Designing a small binder for a citrate lyase acyl carrier protein

The target is the acyl carrier protein of citrate lyase from Desulfitobacterium, or possibly one domain of it.

Target sequence: MKIKQTAEAGALVSNDVLVTVTPNEEGGVQVQLETKNVISKQFGNQLQQVVKDKVAEMGVEDVVVKVQDKGALNYTIRARVQTALERALV

The starting binder is a three-helix miniprotein of 92 residues: SKAEKELAAAQKANSKALNKLNAFNQKEVKAGEPPSAKQRKEYKGLMQKLMEQSIKVRKAKAKVKGGTLSKARINKIKSEYKESIDNADKPQ

Predicted complex (target, then binder):
Amino acid sequence: MKIKQTAEAGALVSNDVLVTVTPNEEGGVQVQLETKNVISKQFGNQLQQVVKDKVAEMGVEDVVVKVQDKGALNYTIRARVQTALERALV
Amino acid sequence: SKAEKELAAAQKANSKALNKLNAFNQKEVKAGEPPSAKQRKEYKGLMQKLMEQSIKVRKAKAKVKGGTLSKARINKIKSEYKESIDNADKPQ
């Protein structure tokens, strides 16, 4: 499936994440992680994999996922990615 | 030396604290549900422990070099963890 529009979910508040999804004109799945949280920085590769796994789980193709993290747990990241993708598929 | 033994012990304890935090986060991914109030308190405790162990490693490194870790440097480390720790057991 390919998304039809840019969409976002979440917020830039403590322990949350703002996820923005955009069609990737170059093809493939690209994750752009931004965090200043000292704990999240120690798990950067794992956080990117959590996002990639969720995109694959939903069967979405050719997407750029921008992740502006404020210390979110993995369950929150997955929920925001799902919501953003659902909004972008409508 | 004694200082080098203390550094090695501190590094091992720090790795254990980091592994526990990672294991907590991995369980949350598999469960797919928001953490309970009890689990949020556990998360806060894990972050507090990681901060404490990070400080102990830095203190031990300073001893190996014949010095001490300043209070200003300790406070900087604490400030880097503060927002995450203070909000860890609050619902999102």

The site on the target includes a helical stretch bearing Val38, Ile39, Gln42, Phe43 and Gln46, and another bearing Asn74, Tyr75, Thr76 and Arg78. Loops contribute Ser14, Asn15, Asn37 and Gly71 to Leu73. All structures and effects on binding described here are computed predictions, not measurements. Each step makes one or more mutations in the binder and is compared with the running best, which at first is the starting design.

What happens with p.Leu18Phe, in the first helix, where leucine rests against the target's Gln42 and Phe43? The mutation is expected to hurt greatly, and the starting design stays. The model cannot place this binder reliably, so there are no new contacts to explain the result.

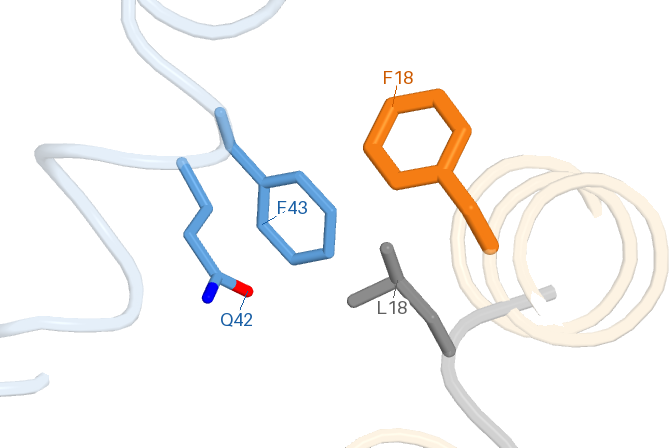
The p.Leu18Phe mutation beside target Gln42 and Phe43, with the old side chain gray, the new one orange and target residues blue. In every panel, a dashed line is a polar contact in that particular model; the discussion ignores those that don't recur across predictions.

How does p.Leu18Phe fare together with p.Asn25Arg and p.Val29Ala? Further along the first helix, Asn25 touches target Leu73 and Asn74 and hydrogen-bonds to the latter, while Val29 meets Asn74 and Arg78. The trio is expected to enhance affinity greatly and becomes the running best. Phe18 has the same partners as leucine did. Arg25 lies against target Phe43, hydrogen-bonds to Gln46 and bonds through its backbone to Asn74. Ala29 still touches Asn74, and binder Glu28 gains contact with Leu73 and a bond to the Asn74 backbone. A long arginine and a small alanine may let the helix seat better. Their shares cannot be separated, but Phe18 evidently depends on its surroundings.

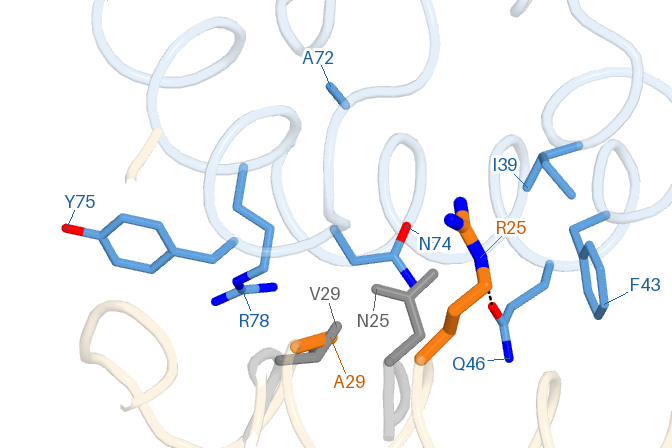
The p.Asn25Arg and p.Val29Ala mutations among target Phe43, Gln46, Asn74 and Arg78.

What comes of p.Leu21Phe, p.Glu28Lys and p.Leu50Val? Leu21 in the first helix and Leu50 in the second both touch target Phe43. Glu28 lies against target Leu73 and Asn74 and hydrogen-bonds to the backbone of Asn74 and Tyr75. This step is expected to reduce affinity sharply and is dropped. No dependable binding arrangement emerges. Lysine cannot accept hydrogen bonds as glutamate does, but reshaping the leucines could also be responsible.

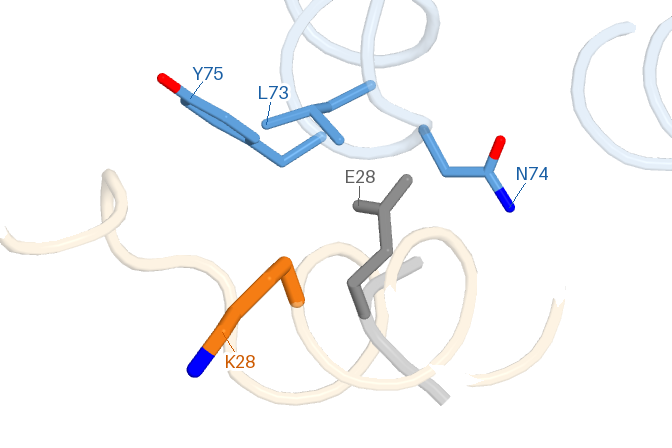
The p.Glu28Lys mutation beside target Leu73, Asn74 and Tyr75.

And p.Glu28Phe alone, replacing the glutamate that bonds to the backbone of target Asn74 and Tyr75? It is expected to hurt badly, so Glu28 remains. The new ring touches Tyr75 but makes no hydrogen bonds, and new interactions elsewhere, including a salt bridge from binder Glu83 to target Lys70, do not compensate. Backbone NH groups at the start of a helix often welcome a carboxylate, which is probably what this spot needs.

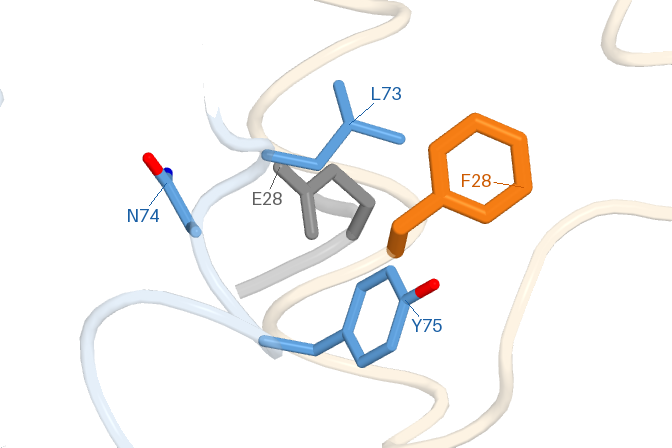
The p.Glu28Phe mutation beside target Leu73, Asn74 and Tyr75.

What is the effect of p.Gln26Tyr, p.Ala29Leu and p.Gln92Ala? In the first helix, Gln26 only grazes target Gln46 and Asn74, and Ala29 touches Asn74. At the binder's tail, Gln92 contacts target Asn15 and Leu73 and hydrogen-bonds to Thr76 and the Leu73 backbone. Together they are expected to reduce affinity substantially, and none is kept. Tyr26 reaches target Gln46, Val50 and Asn74, Leu29 moves to Leu73, and Ala92 touches Asn15 and Asp16 without hydrogen bonding. Binder Glu28 also loses its bond to the Asn74 backbone. The added bulk may displace the helix, or the tail may miss its polar grip.

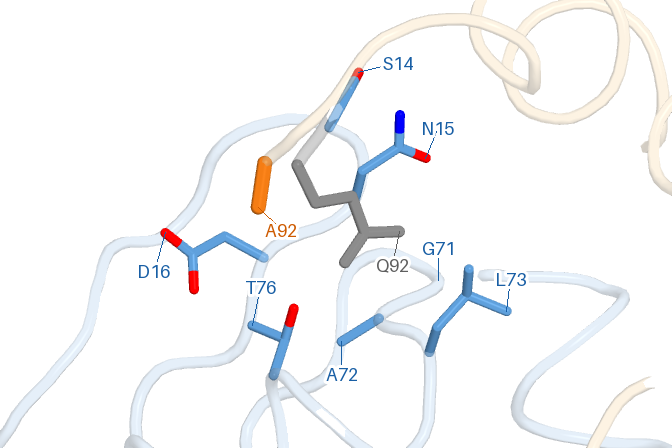
The p.Gln92Ala mutation near target Asn15, Asp16, Leu73 and Thr76.

How do p.Phe24Tyr, p.Arg25Glu and p.Glu80Arg turn out? Phe24, in the first helix, has no consistent target partner, Arg25 engages target Phe43, Gln46 and Asn74, and Glu80, in the third helix, just brushes target Val38. The set is expected to hurt severely and is discarded. The modelled complex is too uncertain to read. Shortening the well-connected Arg25 and reversing its charge is a plausible cause, though this step does not isolate it.

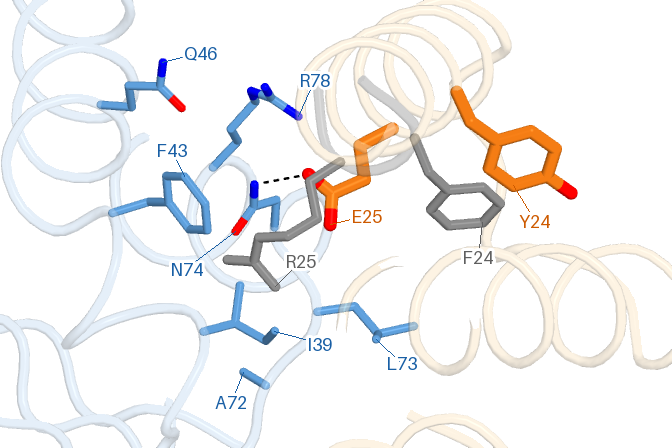
The p.Arg25Glu and p.Phe24Tyr mutations near target Phe43, Gln46, Leu73 and Asn74.

What about p.Asn22Tyr, where the first-helix asparagine touches target Phe43 and hydrogen-bonds to Gln46 through both side chain and backbone? This mutation is expected to help and joins the running best. Tyr22 keeps the backbone bond and lies against both Phe43 and Gln46. Binder Arg25 gains a hydrogen bond to target Asn74, and Gln26 gains one to Gln46. The broad ring probably covers this partly nonpolar surface better, while its neighbors take up the polar work.

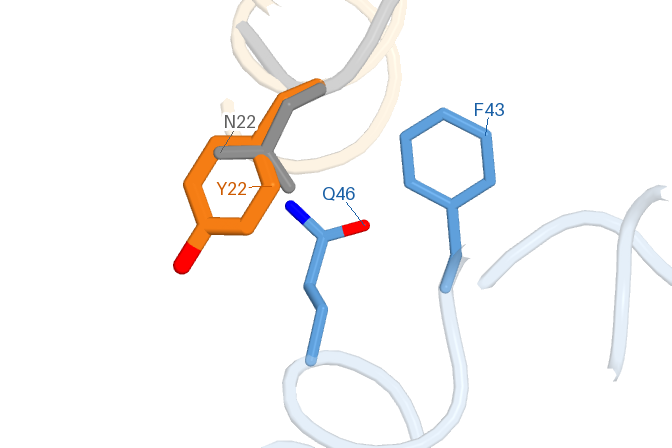
The p.Asn22Tyr mutation beside target Phe43 and Gln46.

What follows from p.Tyr22Ile, p.Tyr81Trp and p.Glu83Gln? Tyr22 covers target Phe43 and Gln46. In the third helix, Tyr81 rests on target Val38 and Ile39 and hydrogen-bonds to Gln42, while Glu83 touches and bonds to Ser14. The combination is expected to reduce affinity greatly and is set aside. Ile22 keeps the same partners, and Trp81 and Gln83 stay in contact but lose the bonds to Gln42 and Ser14. Those losses may matter, although the smaller side chain at position 22 could contribute.

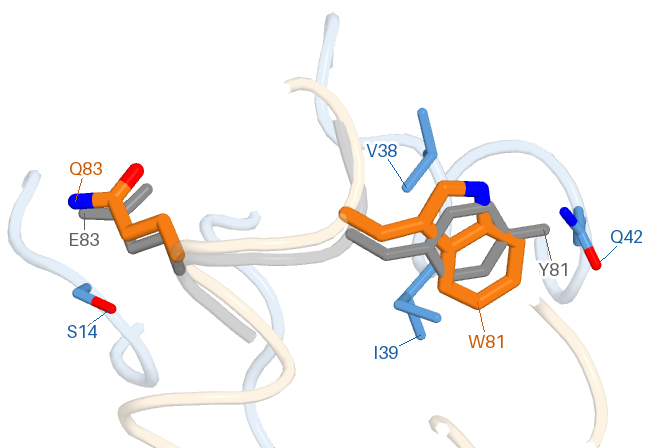
The p.Tyr81Trp and p.Glu83Gln mutations near target Ser14, Val38, Ile39 and Gln42.

How does p.Glu28Asp compare, shortening the side chain that touches target Leu73 and Asn74 and bonds to the backbone of Asn74 and Tyr75? It is expected to leave affinity about the same, and the running best keeps glutamate. Asp28 preserves those backbone bonds and lies against Leu73 and Tyr75. Set beside the phenylalanine result, this suggests that the carboxylate matters more than its reach.

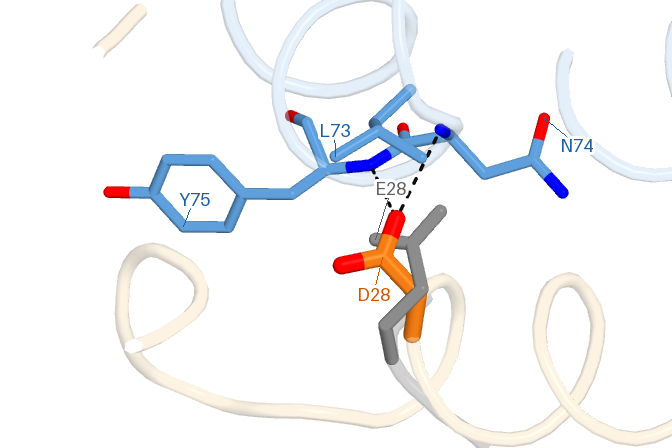
The p.Glu28Asp mutation beside target Leu73, Asn74 and Tyr75.

What does p.Tyr43Phe do in the binder's second helix, where the tyrosine leans on target Leu73? It is expected neither to help nor to hurt and is not adopted. The phenylalanine ring meets Leu73 too, so the hydroxyl appears dispensable.

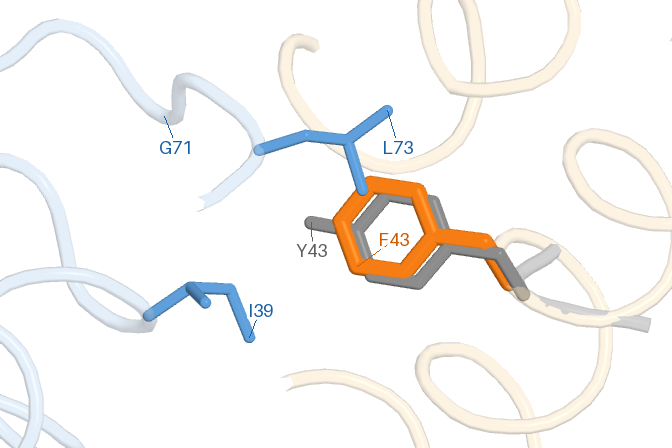
The binder's p.Tyr43Phe mutation near target Ile39, Gly71 and Leu73.

And p.Glu80Pro, at the third-helix glutamate that skims target Val38? This one is expected to hurt, so Glu80 stays. Pro80 makes fuller contact with Val38, and binder Tyr43 gains a bond to the backbone of target Gly71. The contacts do not explain the setback. Proline lacks a backbone NH and may strain the helix.

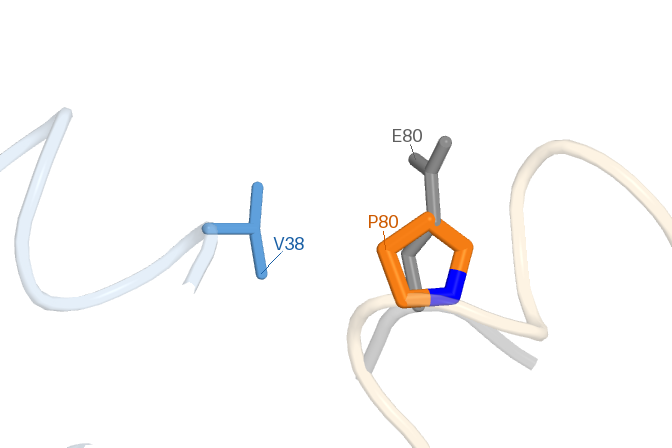
The p.Glu80Pro mutation beside target Val38.

What results from p.Met47Ile, where the second-helix methionine touches target Ile39? The mutation is expected to enhance affinity and is carried forward. Ile47 retains that contact, and binder Leu21 now reaches Ile39 as well, although Glu83 sits less closely against target Ser14. A shorter, stiffer side chain may let the nonpolar residues close more snugly around Ile39.

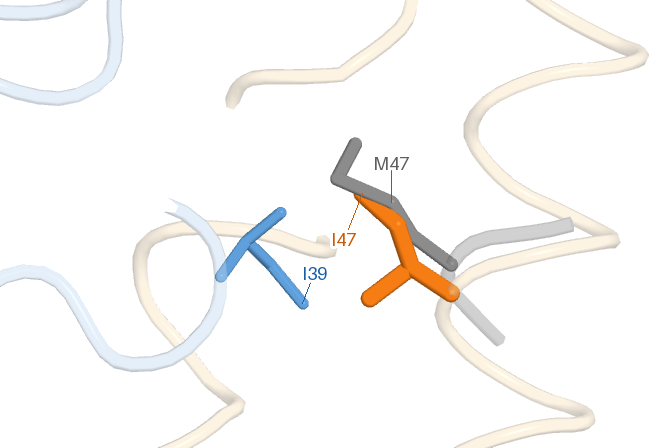
The p.Met47Ile mutation beside target Ile39.

How do p.Glu28Lys, p.Tyr43Ile and p.Leu50Phe work together? Glu28 bonds to the backbone of target Asn74 and Tyr75, binder Tyr43 rests on target Leu73, and Leu50 touches target Phe43. They are expected to hurt greatly, and all are rejected. Phe50 spreads across target Ile39, Gln42 and Phe43, but Lys28 hardly reaches Tyr75 and Ile43 hardly reaches Leu73. Binder Leu21 loses contact with Ile39, and Tyr81 loses its bond to Gln42. The missing carboxylate fits the earlier pattern at position 28, though the other mutations may share the blame.

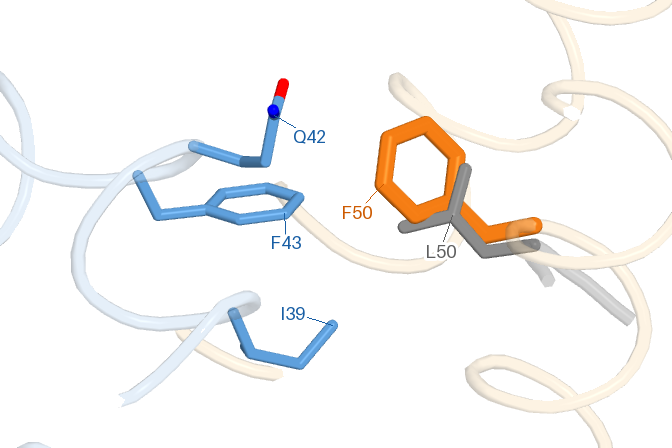
The p.Leu50Phe mutation beside target Ile39, Gln42 and Phe43.

What about p.Tyr22Gln, p.Arg25Lys and p.Glu33Tyr? Tyr22 and Arg25 both touch target Phe43 and Gln46, Arg25 also bonds to Asn74, and Glu33, in a loop, only brushes Tyr75. Little change in affinity is expected, and the running best stands. Gln22 and Lys25 keep their Phe43 contacts and backbone bonds, though lysine lacks arginine's side-chain hydrogen bonds. Tyr33 remains marginal. Long polar side chains seem tolerable at positions 22 and 25, unless opposing effects are cancelling.

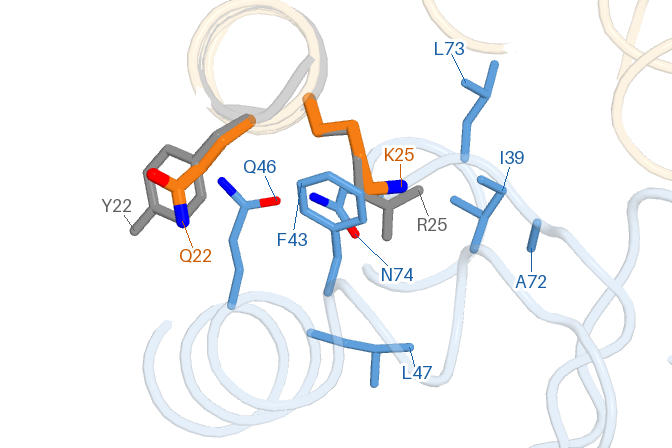
The p.Arg25Lys and p.Tyr22Gln mutations near target Phe43, Gln46 and Asn74.

What comes of p.Phe24Trp, at a first-helix ring that now lightly touches target Leu73? It is expected to make little difference and is not kept. Trp24 meets Leu73 more fully, but binder Leu21 loses contact with target Ile39, Arg25 loses its side-chain bond to Asn74, and Gln92 loses its bond to the Leu73 backbone. Gains and losses may roughly balance.

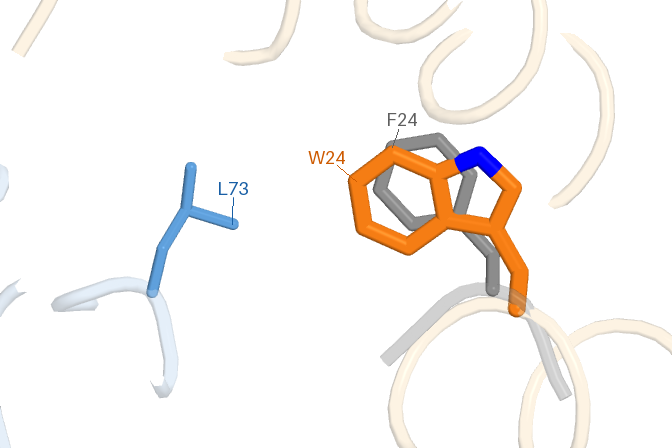
The p.Phe24Trp mutation beside target Leu73.

How does p.Gln92Asn fare, shortening the tail residue that touches target Asn15 and bonds to Thr76 and the Leu73 backbone? Affinity is expected to stay much the same, so Gln92 remains. Asn92 keeps the Thr76 bond and finds others with Tyr75 and the Asn15 backbone. Either amide seems able to find partners here.

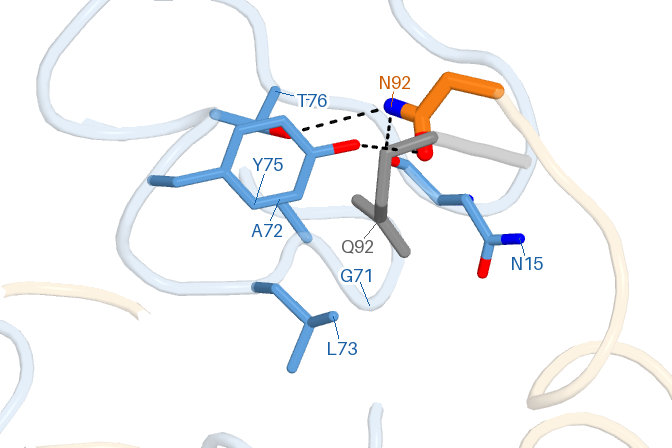
The p.Gln92Asn mutation among target Asn15, Leu73, Tyr75 and Thr76.

The best design overall carries p.Leu18Phe, p.Asn22Tyr, p.Asn25Arg, p.Val29Ala and p.Met47Ile. Its interface is modelled with confidence, and it is expected to bind far better than the starting design.

Final sequence: SKAEKELAAAQKANSKAFNKLYAFRQKEAKAGEPPSAKQRKEYKGLIQKLMEQSIKVRKAKAKVKGGTLSKARINKIKSEYKESIDNADKPQ

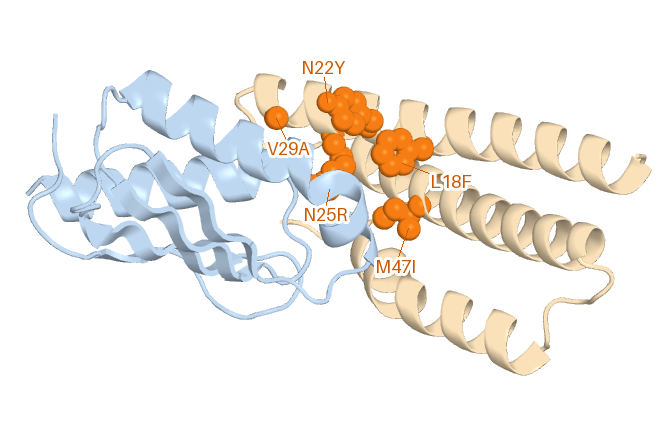
The whole final complex, with the target pale blue, the binder pale orange and side chains that differ from the start shown as orange spheres.

The predictions favor close nonpolar cover for the target's Ile39 and Phe43. Binder Leu21 and Ile47 meet Ile39, while Phe18, Leu21, Tyr22, Arg25 and Leu50 surround Phe43. They also favor a carboxylate at binder position 28, either glutamate or aspartate, facing the backbone of target Asn74 and Tyr75. The best design pairs a long, positively charged side chain at position 25 with a small one at 29, and either tyrosine or phenylalanine at binder position 43 suits target Leu73. Around the edge, it keeps hydrogen bonds from binder Tyr81 to target Gln42, Glu83 to Ser14, Ser84 to Asn37 and an amide at position 92 to Thr76, though their separate worth is unknown.

The predictions disfavor phenylalanine at binder position 28, proline at 80, and Phe18 without the accompanying changes at 25 and 29. Lysine at 28, glutamate at 25, leucine at 29 and alanine at 92 also call for caution, although they appear only in combinations. Added contact is not enough on this target, especially when it comes at the cost of hydrogen bonds.